# Fitting an antibody to a charged helix and its neighbouring loops

A protein surface crowded with both positive and negative charges is an awkward thing to bind. Each charged group gives up some water when it is covered, and a side chain that attracts one neighbour may repel the next. The site here, on a winged helix-turn-helix transcriptional regulator, posed that problem: a helix rich in aspartate and arginine, flanked by loops with exposed backbone and a few hydrophobic side chains.

Target sequence: MADLDRSRNLWPQIADDLRRRLRSGEWAPGERFPGTVALAAEYGTAQATTQKAVVALRAEGWLRLEVGQGNYVTDTPPDGA

Starting antibody Fv: VH: EVQLQESGAELMKPGASVKISCKATGYTSTDYVMEWIKQRPGHSLEWIGEILMPSGSTYYNEKVKGKVTFTADASSNTAYMQLSSLTSEDSAVYYCARTVMMKVYWGQGTTLTVSS VL: DIELTQSPATLSVTPGDSVSLSCRASQSISSKLHWYQQKSHESPRLLIKYASTLVSGIPSRFSGSGSGTDFTLSINSVETEDFGVYFCQQSFSLPKTFGGGTKLDIK

Computed backbone of the complex, before any changes:
């Protein structure tokens, strides 16, 4: 669990921690990503806060939304090479 | 292609500090995770921790808290690991590894010998 | 910490033999298990990621299987270049951990 600075805006810190977890191999390409309710419970924050982080990760190409099923890690995640 | 070049072998005395560098060459992004791994002779690999760039967020194995500090210099594409208060238990090969979802690039390893 | 137990510790074979190496996790790690090869005086080389995905450039004689707690690396028809130590590694949770290794020796 990342140490969040709760005196500052939380969603960018959560997005940063999720980028680290993604890069570090916690999820495989194509794998189902946790929903915002589960993430909110994990980080001890509101669902809306985790939704902002997830939206950012989608915009960056980490996640794809499957309508009705949730978010999945993309098959070709952002190039970190 | 991406290559990681670590600093050269070090011979150190107990109680000293050492800083090992890991420079990326080739095409690299500014956003990455650099991991550090220890291997004592005849032993398995031990994950020391990681640093996330560009934020500089660090995560250390609890077993090495107080021993290890990670830093990085984005302008030179170089990550560093500092070991303090060296003992013979710190004698090992130290690897850096750059990882994006198990696409992994390894440094060549830095041999550290701590001898009185 | 998640403990990975590899067996056997040493496996002596003749080139052409087929072998299986075991890695067992102390708790379920889904499919977040990866296999490395390390030859003397070299950095580890990733062979298999996420239990069964062959890394680009790795010969097809290598394969991986398993999920949960029990994982297997298989080498079909061992070649002389395959001798070395094989490590499993999990990325399910921090700290990341490695197994103790299986040494593949020539008979």
């Amino acid at each position: 669990m990342a140490d969040l600075d709760r005196s500052r805006n939380l969603w960018p810190q959560i997005a940063d921690d999720l980028r680290r977890r993604l890069r570090s191999g916690e999820w495989a390409p194509g794998e189902r990503f946790p929903g915002t309710v589960a993430l909110a419970a994990e980080y001890g924050t509101a669902q809306a806060t985790t939704q902002k982080a997830v939206v950012a990760l989608r915009a960056e190409g980490w996640l794809r939304l499957e309508v009705g099923q949730g978010n999945y890690v993309t098959d070709t995640p952002p190039d970190g090479a | 292609e991406v290559q990681l070049q670590e600093s050269g072998a070090e011979l150190m005395k107990p109680g000293a500090s050492v800083k090992i560098s890991c420079k990326a060459t080739g095409y690299t992004s500014t956003d990455y995770v650099m991991e550090w791994i220890k291997q004592r002779p005849g032993h398995s690999l031990e994950w020391i921790g990681e640093i996330l760039m560009p934020s500089g967020s660090t995560y250390y194995n609890e077993k090495v808290k107080g021993k290890v500090t990670f830093t990085a210099d984005a302008s030179s594409n170089t990550a560093y690991m500092q070991l303090s208060s060296l003992t013979s238990e710190d004698s090992a090969v130290y690897y850096c590894a750059r990882t994006v979802m198990m696409k992994v690039y390894w440094g060549q390893g830095t041999t550290l010998t701590v001898s009185s | 910490d998640i403990e990975l137990t590899q067996s056997p510790a040493t496996l002596s074979v003749t080139p052409g033999d087929s072998v299986s190496l075991s890695c067992r996790a102390s708790q379920s790690i889904s499919s977040k298990l990866h296999w490395y090869q390390q030859k003397s005086h070299e950095s580890p080389r990733l062979l298999i990621k996420y239990a069964s995905t062959l890394v680009s450039g790795i010969p097809s004689r290598f394969s991986g299987s398993g999920s949960g707690t029990d994982f297997t690396l298989s080498i079909n028809s061992v070649e002389t270049e395959d001798f070395g130590v094989y490590f499993c590694q999990q990325s399910f949770s921090l700290p990341k951990t490695f197994g103790g290794g299986t040494k593949l020796d020539i008979k």

All structures and outcomes below were predicted by computer, and none was checked at the bench. Antibody residues carry H: for the heavy chain or L: for the light chain, numbered sequentially along each, while target residues have no prefix. A script chose the replacements, applying them each round to the running best.

## 1. Light chain 94

With L:L94S, predicted binding was stronger. This CDR-L3 position only grazed Arg20, whether it held leucine or serine. Elsewhere, H:Ser57 gained a hydrogen bond to Asp16. A small polar residue may suit this charged edge better than leucine, although the local contacts did not explain the gain. The variant became the running best.

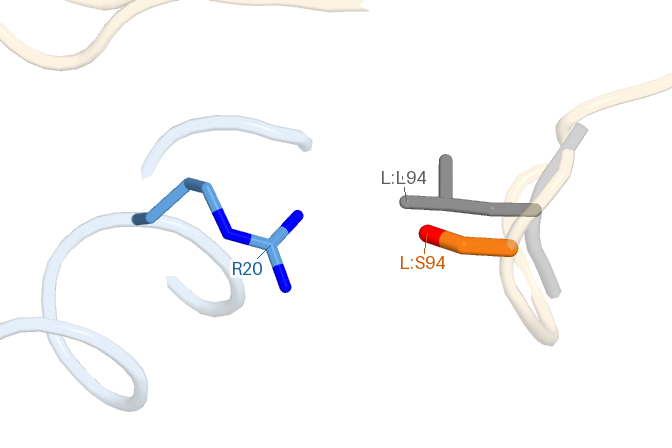
L:L94S beside Arg20, with the old side chain in gray, the new one in orange and the target's residues in blue. Each close-up shows one of several predicted models, with close polar atoms joined by dashes; a bond that most other predictions lack is treated as absent in the text.

## 2. Light chain 91

L:S91D made a much poorer predicted binder. The CDR-L3 serine had rested against Gly25 and hydrogen-bonded to its backbone. Aspartate merely brushed Ser24, Gly25 and Glu26, and L:Tyr50 lost its bond to the Trp27 backbone. A carboxylate cannot donate a hydrogen bond as a hydroxyl can, and it was probably unwelcome so near Glu26. Serine stayed.

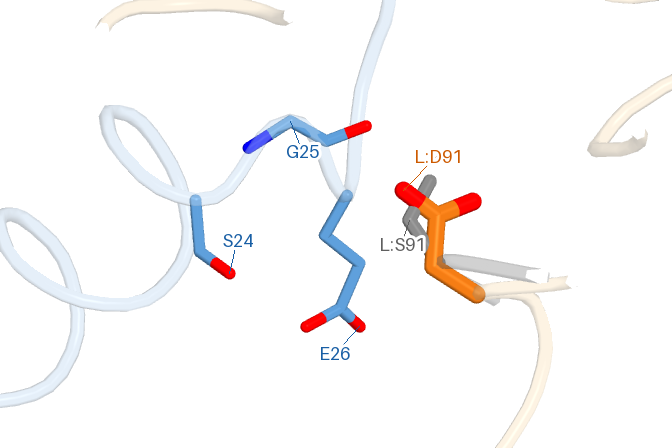
L:S91D with target residues Ser24, Gly25 and Glu26.

## 3. Light chain 50

L:Y50R was expected to reduce affinity. In CDR-L2, the tyrosine had lain against Trp27 and Ala28 while hydrogen-bonding to the backbone of Gly25 and Trp27. Arginine kept only the Ala28 contact. The loop appeared to favor a flat ring with a well-placed hydroxyl over a flexible cation, and tyrosine was retained.

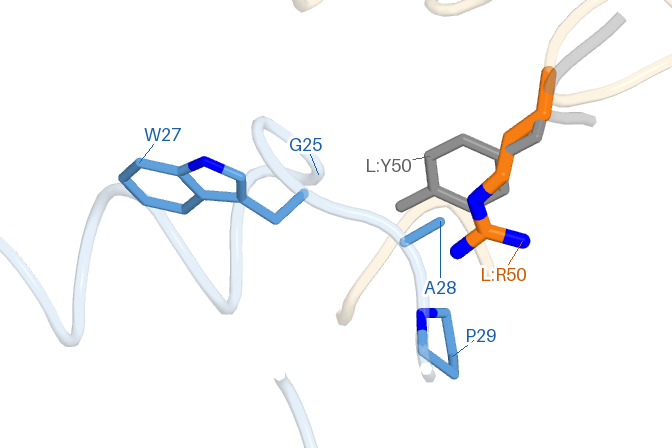
L:Y50R with target residues Gly25, Trp27, Ala28 and Pro29.

## 4. Heavy chain 52

H:L52Y gave a better predicted binder. Like the leucine before it, this CDR-H2 tyrosine sat against Asp16, Arg19 and Arg20 on the helix. Its broader ring plausibly covered them better, since aromatic faces pair well with arginine side chains. Farther away, H:Ser29 and H:Arg98 gained hydrogen bonds to the Gly80 backbone, and H:Val100 met Arg23. The tyrosine was carried forward.

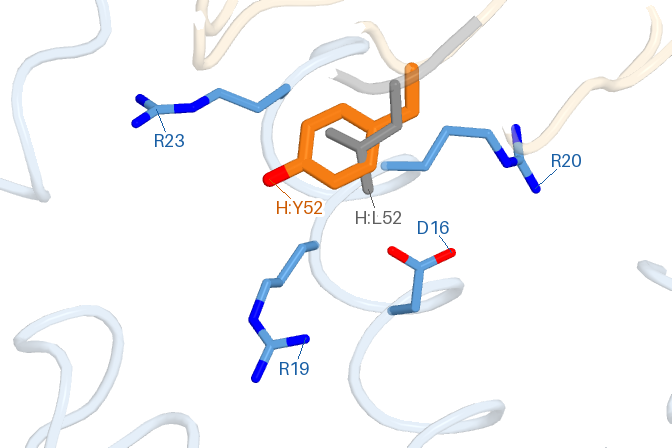
H:L52Y with target residues Asp16, Arg19, Arg20 and Arg23.

## 5. Heavy chain 57, 100 and 102, light chain 95

Together, H:S57R, H:V100D, H:M102L and L:P95Q were expected to enhance affinity. H:Ser57 had offered Asp16 a hydrogen bond. Arginine formed a salt bridge with it, leaned on Asp17 and reached the Asp3 backbone. In CDR-H3, H:Asp100 kept valine's contact with Arg23 and added a salt bridge there, plus a hydrogen bond to the Gly80 backbone, despite lying near the like charge of Asp79.

H:Leu102 settled against Gly25, which methionine had only skimmed, while light position 95 made no steady contact before or after. L:Ser94 also gained a hydrogen bond to Glu26. Better charge matching was a likely explanation, but this round could not credit any single replacement. All four entered the running best.

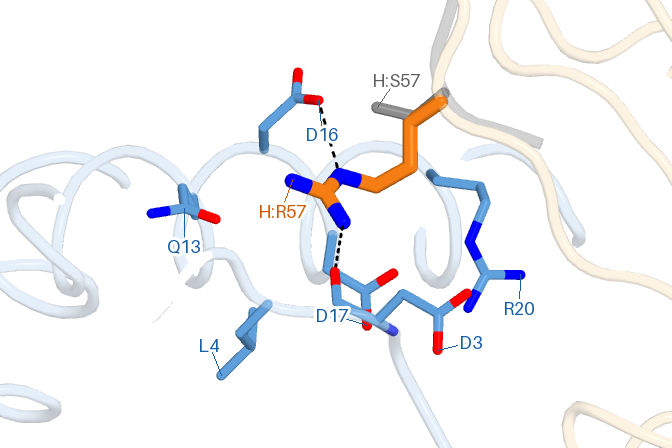
H:S57R with target residues including Asp3, Asp16, Asp17 and Arg20.

## 6. Heavy chain 52

Predicted binding was far weaker with H:Y52K. Lysine formed a salt bridge to Asp16, but it gave up the ring's packing along the helix and brought positive charge close to Arg23. The pose shifted, breaking the salt bridges from H:Asp31 to Arg23 and from H:Glu50 to Arg20. The new ion pair apparently could not repay those losses, so tyrosine remained.

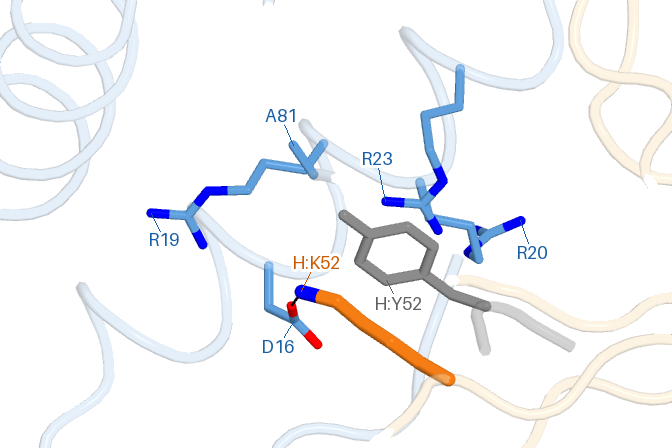
H:Y52K with target residues including Asp16, Arg19, Arg20 and Arg23.

## 7. Heavy chain 52

H:Y52V was expected to reduce affinity sharply. Valine touched Arg20 but no longer reached Asp16 or Arg19, and the salt bridge between H:Asp31 and Arg23 disappeared. Because valine is uncharged, this suggested that the position needed breadth to span the helix surface. The running best was unchanged.

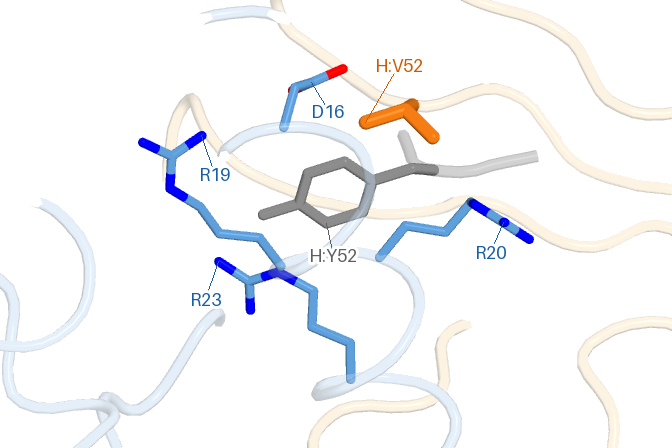
H:Y52V with target residues Asp16, Arg19, Arg20 and Arg23.

## 8. Heavy chain 57, 100 and 102, light chain 91

The combination of H:R57G, H:D100S, H:L102Q and L:S91G was a poorer predicted binder. H:Gly57 had no side chain to pair with Asp16, and neither H:Ser100 nor H:Gln102 held a steady target contact. L:Gly91 lost the bond to Gly25, and the backbone hydrogen bond between H:Met101 and Arg23 went too. With so much removed at once, the cost could not be apportioned. The set was dropped.

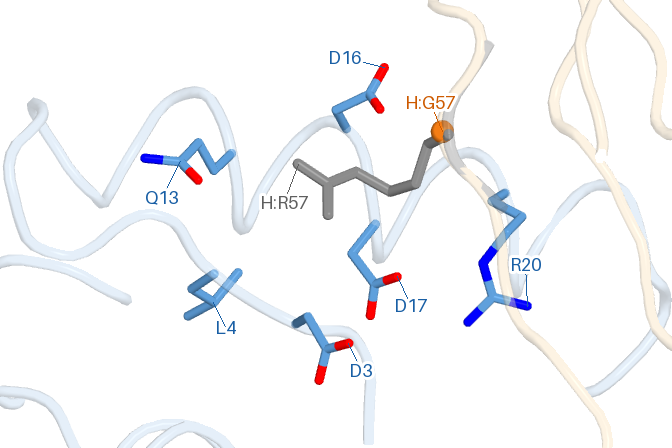
H:R57G with target residues including Asp3, Asp16, Asp17 and Arg20.

## 9. Heavy chain 29, 31 and 100, light chain 94

H:S29R, H:D31F, H:D100E and L:S94R left predicted binding much weaker. In CDR-H1, H:Arg29 exchanged a hydrogen bond to Gly80 for a salt bridge to Asp79, while H:Phe31 abandoned the Arg23 salt bridge to lie against Gly80 and Ala81. H:Glu100 still paired with Arg23 but lost the Gly80 bond.

L:Arg94 gave up serine's bond to Glu26 and reached Asp17 and Glu42, at the price of approaching Arg20 and Arg21. On this mixed surface, the new attractions may have been offset by repulsion and lost contacts. None of these replacements was kept.

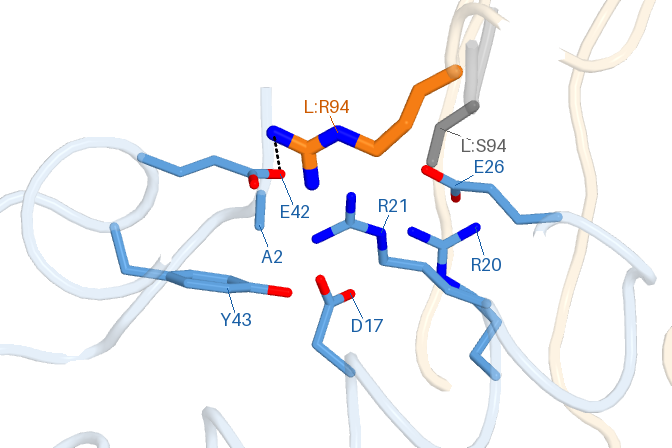
L:S94R with target residues including Asp17, Arg20, Arg21, Glu26 and Glu42.

## 10. Heavy chain 52, 57, 98 and 101

A far poorer predicted binder came from H:Y52E, H:R57Y, H:R98T and H:M101Q. H:Glu52 paired with Arg23 but sat close to Asp16, mirroring lysine's dilemma at that position. H:Tyr57 lay along the helix and hydrogen-bonded to Asp17, without the salt bridge to Asp16. H:Thr98 lost only glancing contacts.

H:Gln101 preserved the backbone bond to Arg23 and the contact with Trp62, but let go of Pro29 and Pro77. A polar amide probably suited that hydrophobic patch less well than methionine, though its effect was not isolated. The running best stood.

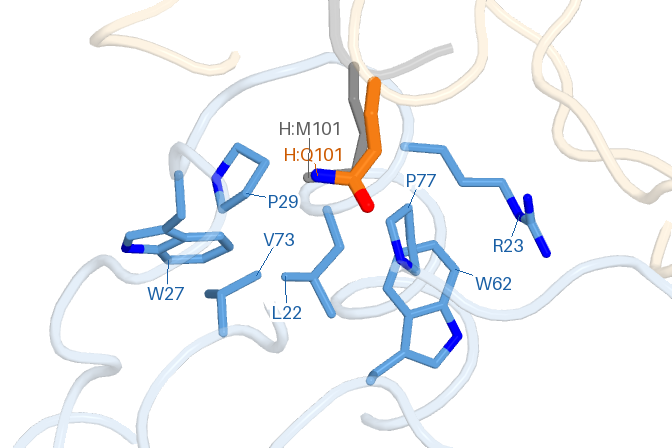
H:M101Q with target residues including Arg23, Pro29, Trp62 and Pro77.

## 11. Heavy chain 57, 100 and 102, light chain 94

H:R57L, H:D100H, H:L102G and L:S94L were expected to reduce affinity greatly. H:Leu57 touched Ala2, Asp16 and Asp17 but could not pair with their polar groups. H:His100 lost the Arg23 salt bridge, H:Gly102 left Gly25, and L:Leu94 could not hydrogen-bond to Glu26. H:Met101 also slipped away from Arg23 and Pro29, suggesting that its seating depended on its loop neighbours. The variant was discarded.

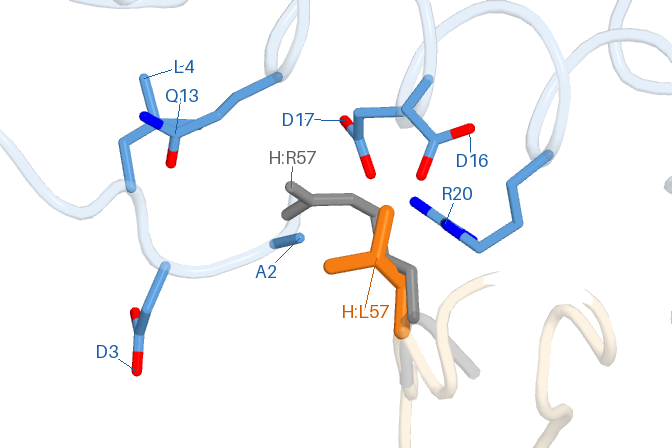
H:R57L with target residues including Ala2, Asp3, Asp16 and Asp17.

## 12. Heavy chain 30, 33 and 100, light chain 92

Predicted binding was weaker after H:T30I, H:V33A, H:D100S and L:F92S. Heavy position 30 and light position 92 had little or no target contact either way. H:Val33, however, had fitted against Arg20, Arg23 and Ser24, whereas alanine just grazed Arg23. H:Ser100 again lacked a steady contact, and H:Asp31 lost its salt bridge. Loosening the hold around Arg23 was the likeliest cause, and the set was not adopted.

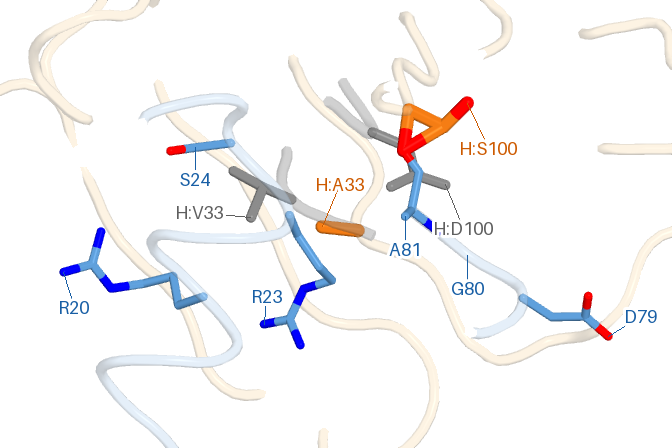
H:D100S and H:V33A with target residues including Arg20, Arg23, Ser24 and Gly80.

## 13. Heavy chain 57, 59 and 100, light chain 94

H:R57H, H:Y59L, H:D100E and L:S94W produced a much poorer predicted binder. H:His57 touched only Ala2, leaving the acidic part of the helix, while H:Leu59 maintained tyrosine's contact with Arg20. H:Glu100 bonded to Arg23 through its backbone but formed no salt bridge, so keeping the charge did not guarantee keeping the interaction. L:Trp94 found no steady partner, and H:Met101 lost Trp62. Nothing was carried forward.

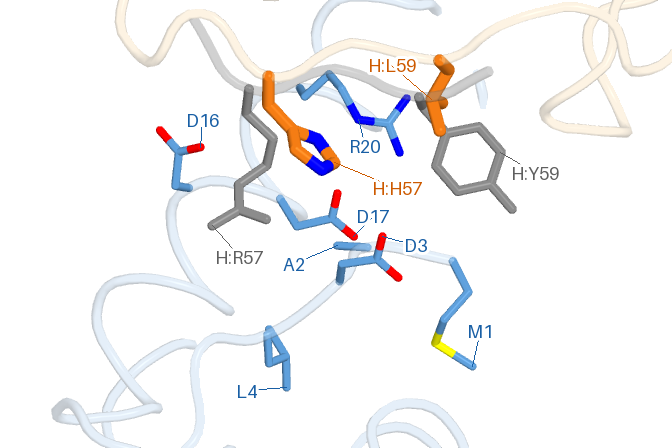
H:R57H and H:Y59L with target residues including Ala2, Asp16, Asp17 and Arg20.

## 14. Heavy chain 50, 59, 100 and 101

With H:E50D, H:Y59D, H:D100Y and H:M101I, predicted binding was far weaker. The shorter H:Asp50 still paired with Arg20 but lost the hydrogen bond to Ser24, and H:Asp59 added its own salt bridge to Arg20. H:Tyr100 spread across Arg23, Trp62 and the stretch from Pro78 to Gly80, making backbone hydrogen bonds but no ion pair. H:Ile101 kept most of methionine's contacts.

Meanwhile, L:Lys96 let go of Ser24 and L:Ser94 of Glu26. The added contacts seemingly did not compensate for the lost polar ones, and the running best held.

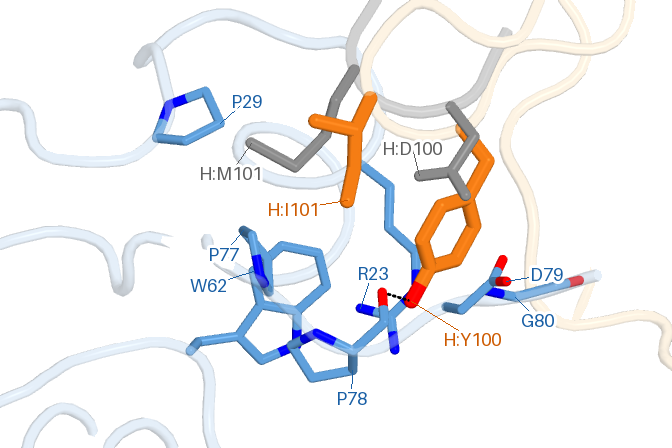
H:M101I and H:D100Y with target residues including Arg23, Pro29, Trp62, Pro77 and Gly80.

## 15. Heavy chain 57

H:R57K was expected to reduce affinity. Lysine kept the hydrogen bond to the Asp3 backbone and the contact with Asp17, but lost the salt bridge to Asp16. A new bridge from H:Lys103 to Asp79 did not rescue it. Since the charge was unchanged, arginine's reach and broad guanidinium group probably mattered. Arginine stayed.

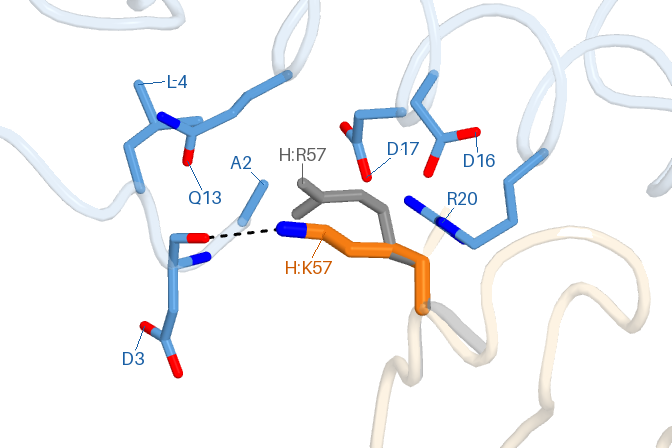
H:R57K with target residues including Asp3, Asp16, Asp17 and Arg20.

## The best design

The design from round 5 was the best overall, carrying H:L52Y, H:S57R, H:V100D, H:M102L, L:L94S and L:P95Q. It was a far better predicted binder than the starting antibody, and its interface was modelled with confidence.

Final antibody Fv: VH: EVQLQESGAELMKPGASVKISCKATGYTSTDYVMEWIKQRPGHSLEWIGEIYMPSGRTYYNEKVKGKVTFTADASSNTAYMQLSSLTSEDSAVYYCARTDMLKVYWGQGTTLTVSS VL: DIELTQSPATLSVTPGDSVSLSCRASQSISSKLHWYQQKSHESPRLLIKYASTLVSGIPSRFSGSGSGTDFTLSINSVETEDFGVYFCQQSFSSQKTFGGGTKLDIK

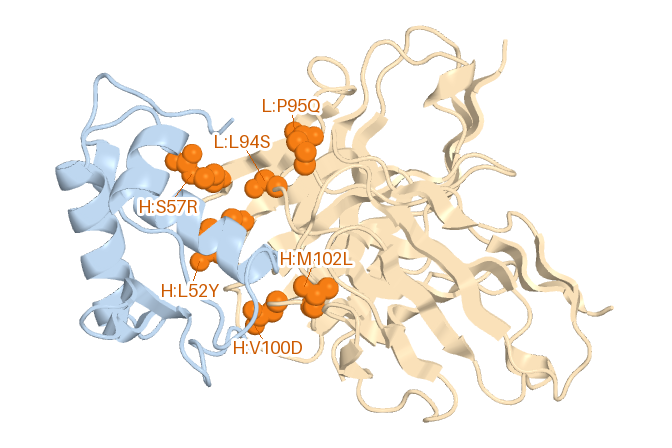
The whole final complex, with the target in pale blue, the binder in pale orange and side chains that differ from the start as orange spheres.

## What this target wants

Along the helix, the predictions favored a broad aromatic at H:52, covering Asp16, Arg19 and Arg20, and arginine at H:57 to pair with Asp16. Along the loop from Gly25 to Ala28, they favored the hydroxyls of L:Ser91 and L:Tyr50, which bonded to exposed backbone. Serine was also preferred to leucine at L:94. Single replacements supported each of these choices.

Other preferences rested on grouped replacements and were less certain. The best model met Arg23 with H:Asp31 and H:Asp100, and Arg20 with H:Glu50, while H:Val33 fitted between the arginines. H:Glu50 and L:Lys96 held Ser24. Hydrophobic side chains served at H:101, against Pro29, Trp62 and Pro77, and at H:102, against Gly25.

The predictions argued against a charged or small residue at H:52, aspartate at L:91, arginine at L:50 and even lysine at H:57. Above all, they favored charges placed precisely against a partner, with the surrounding packing and backbone hydrogen bonds left intact.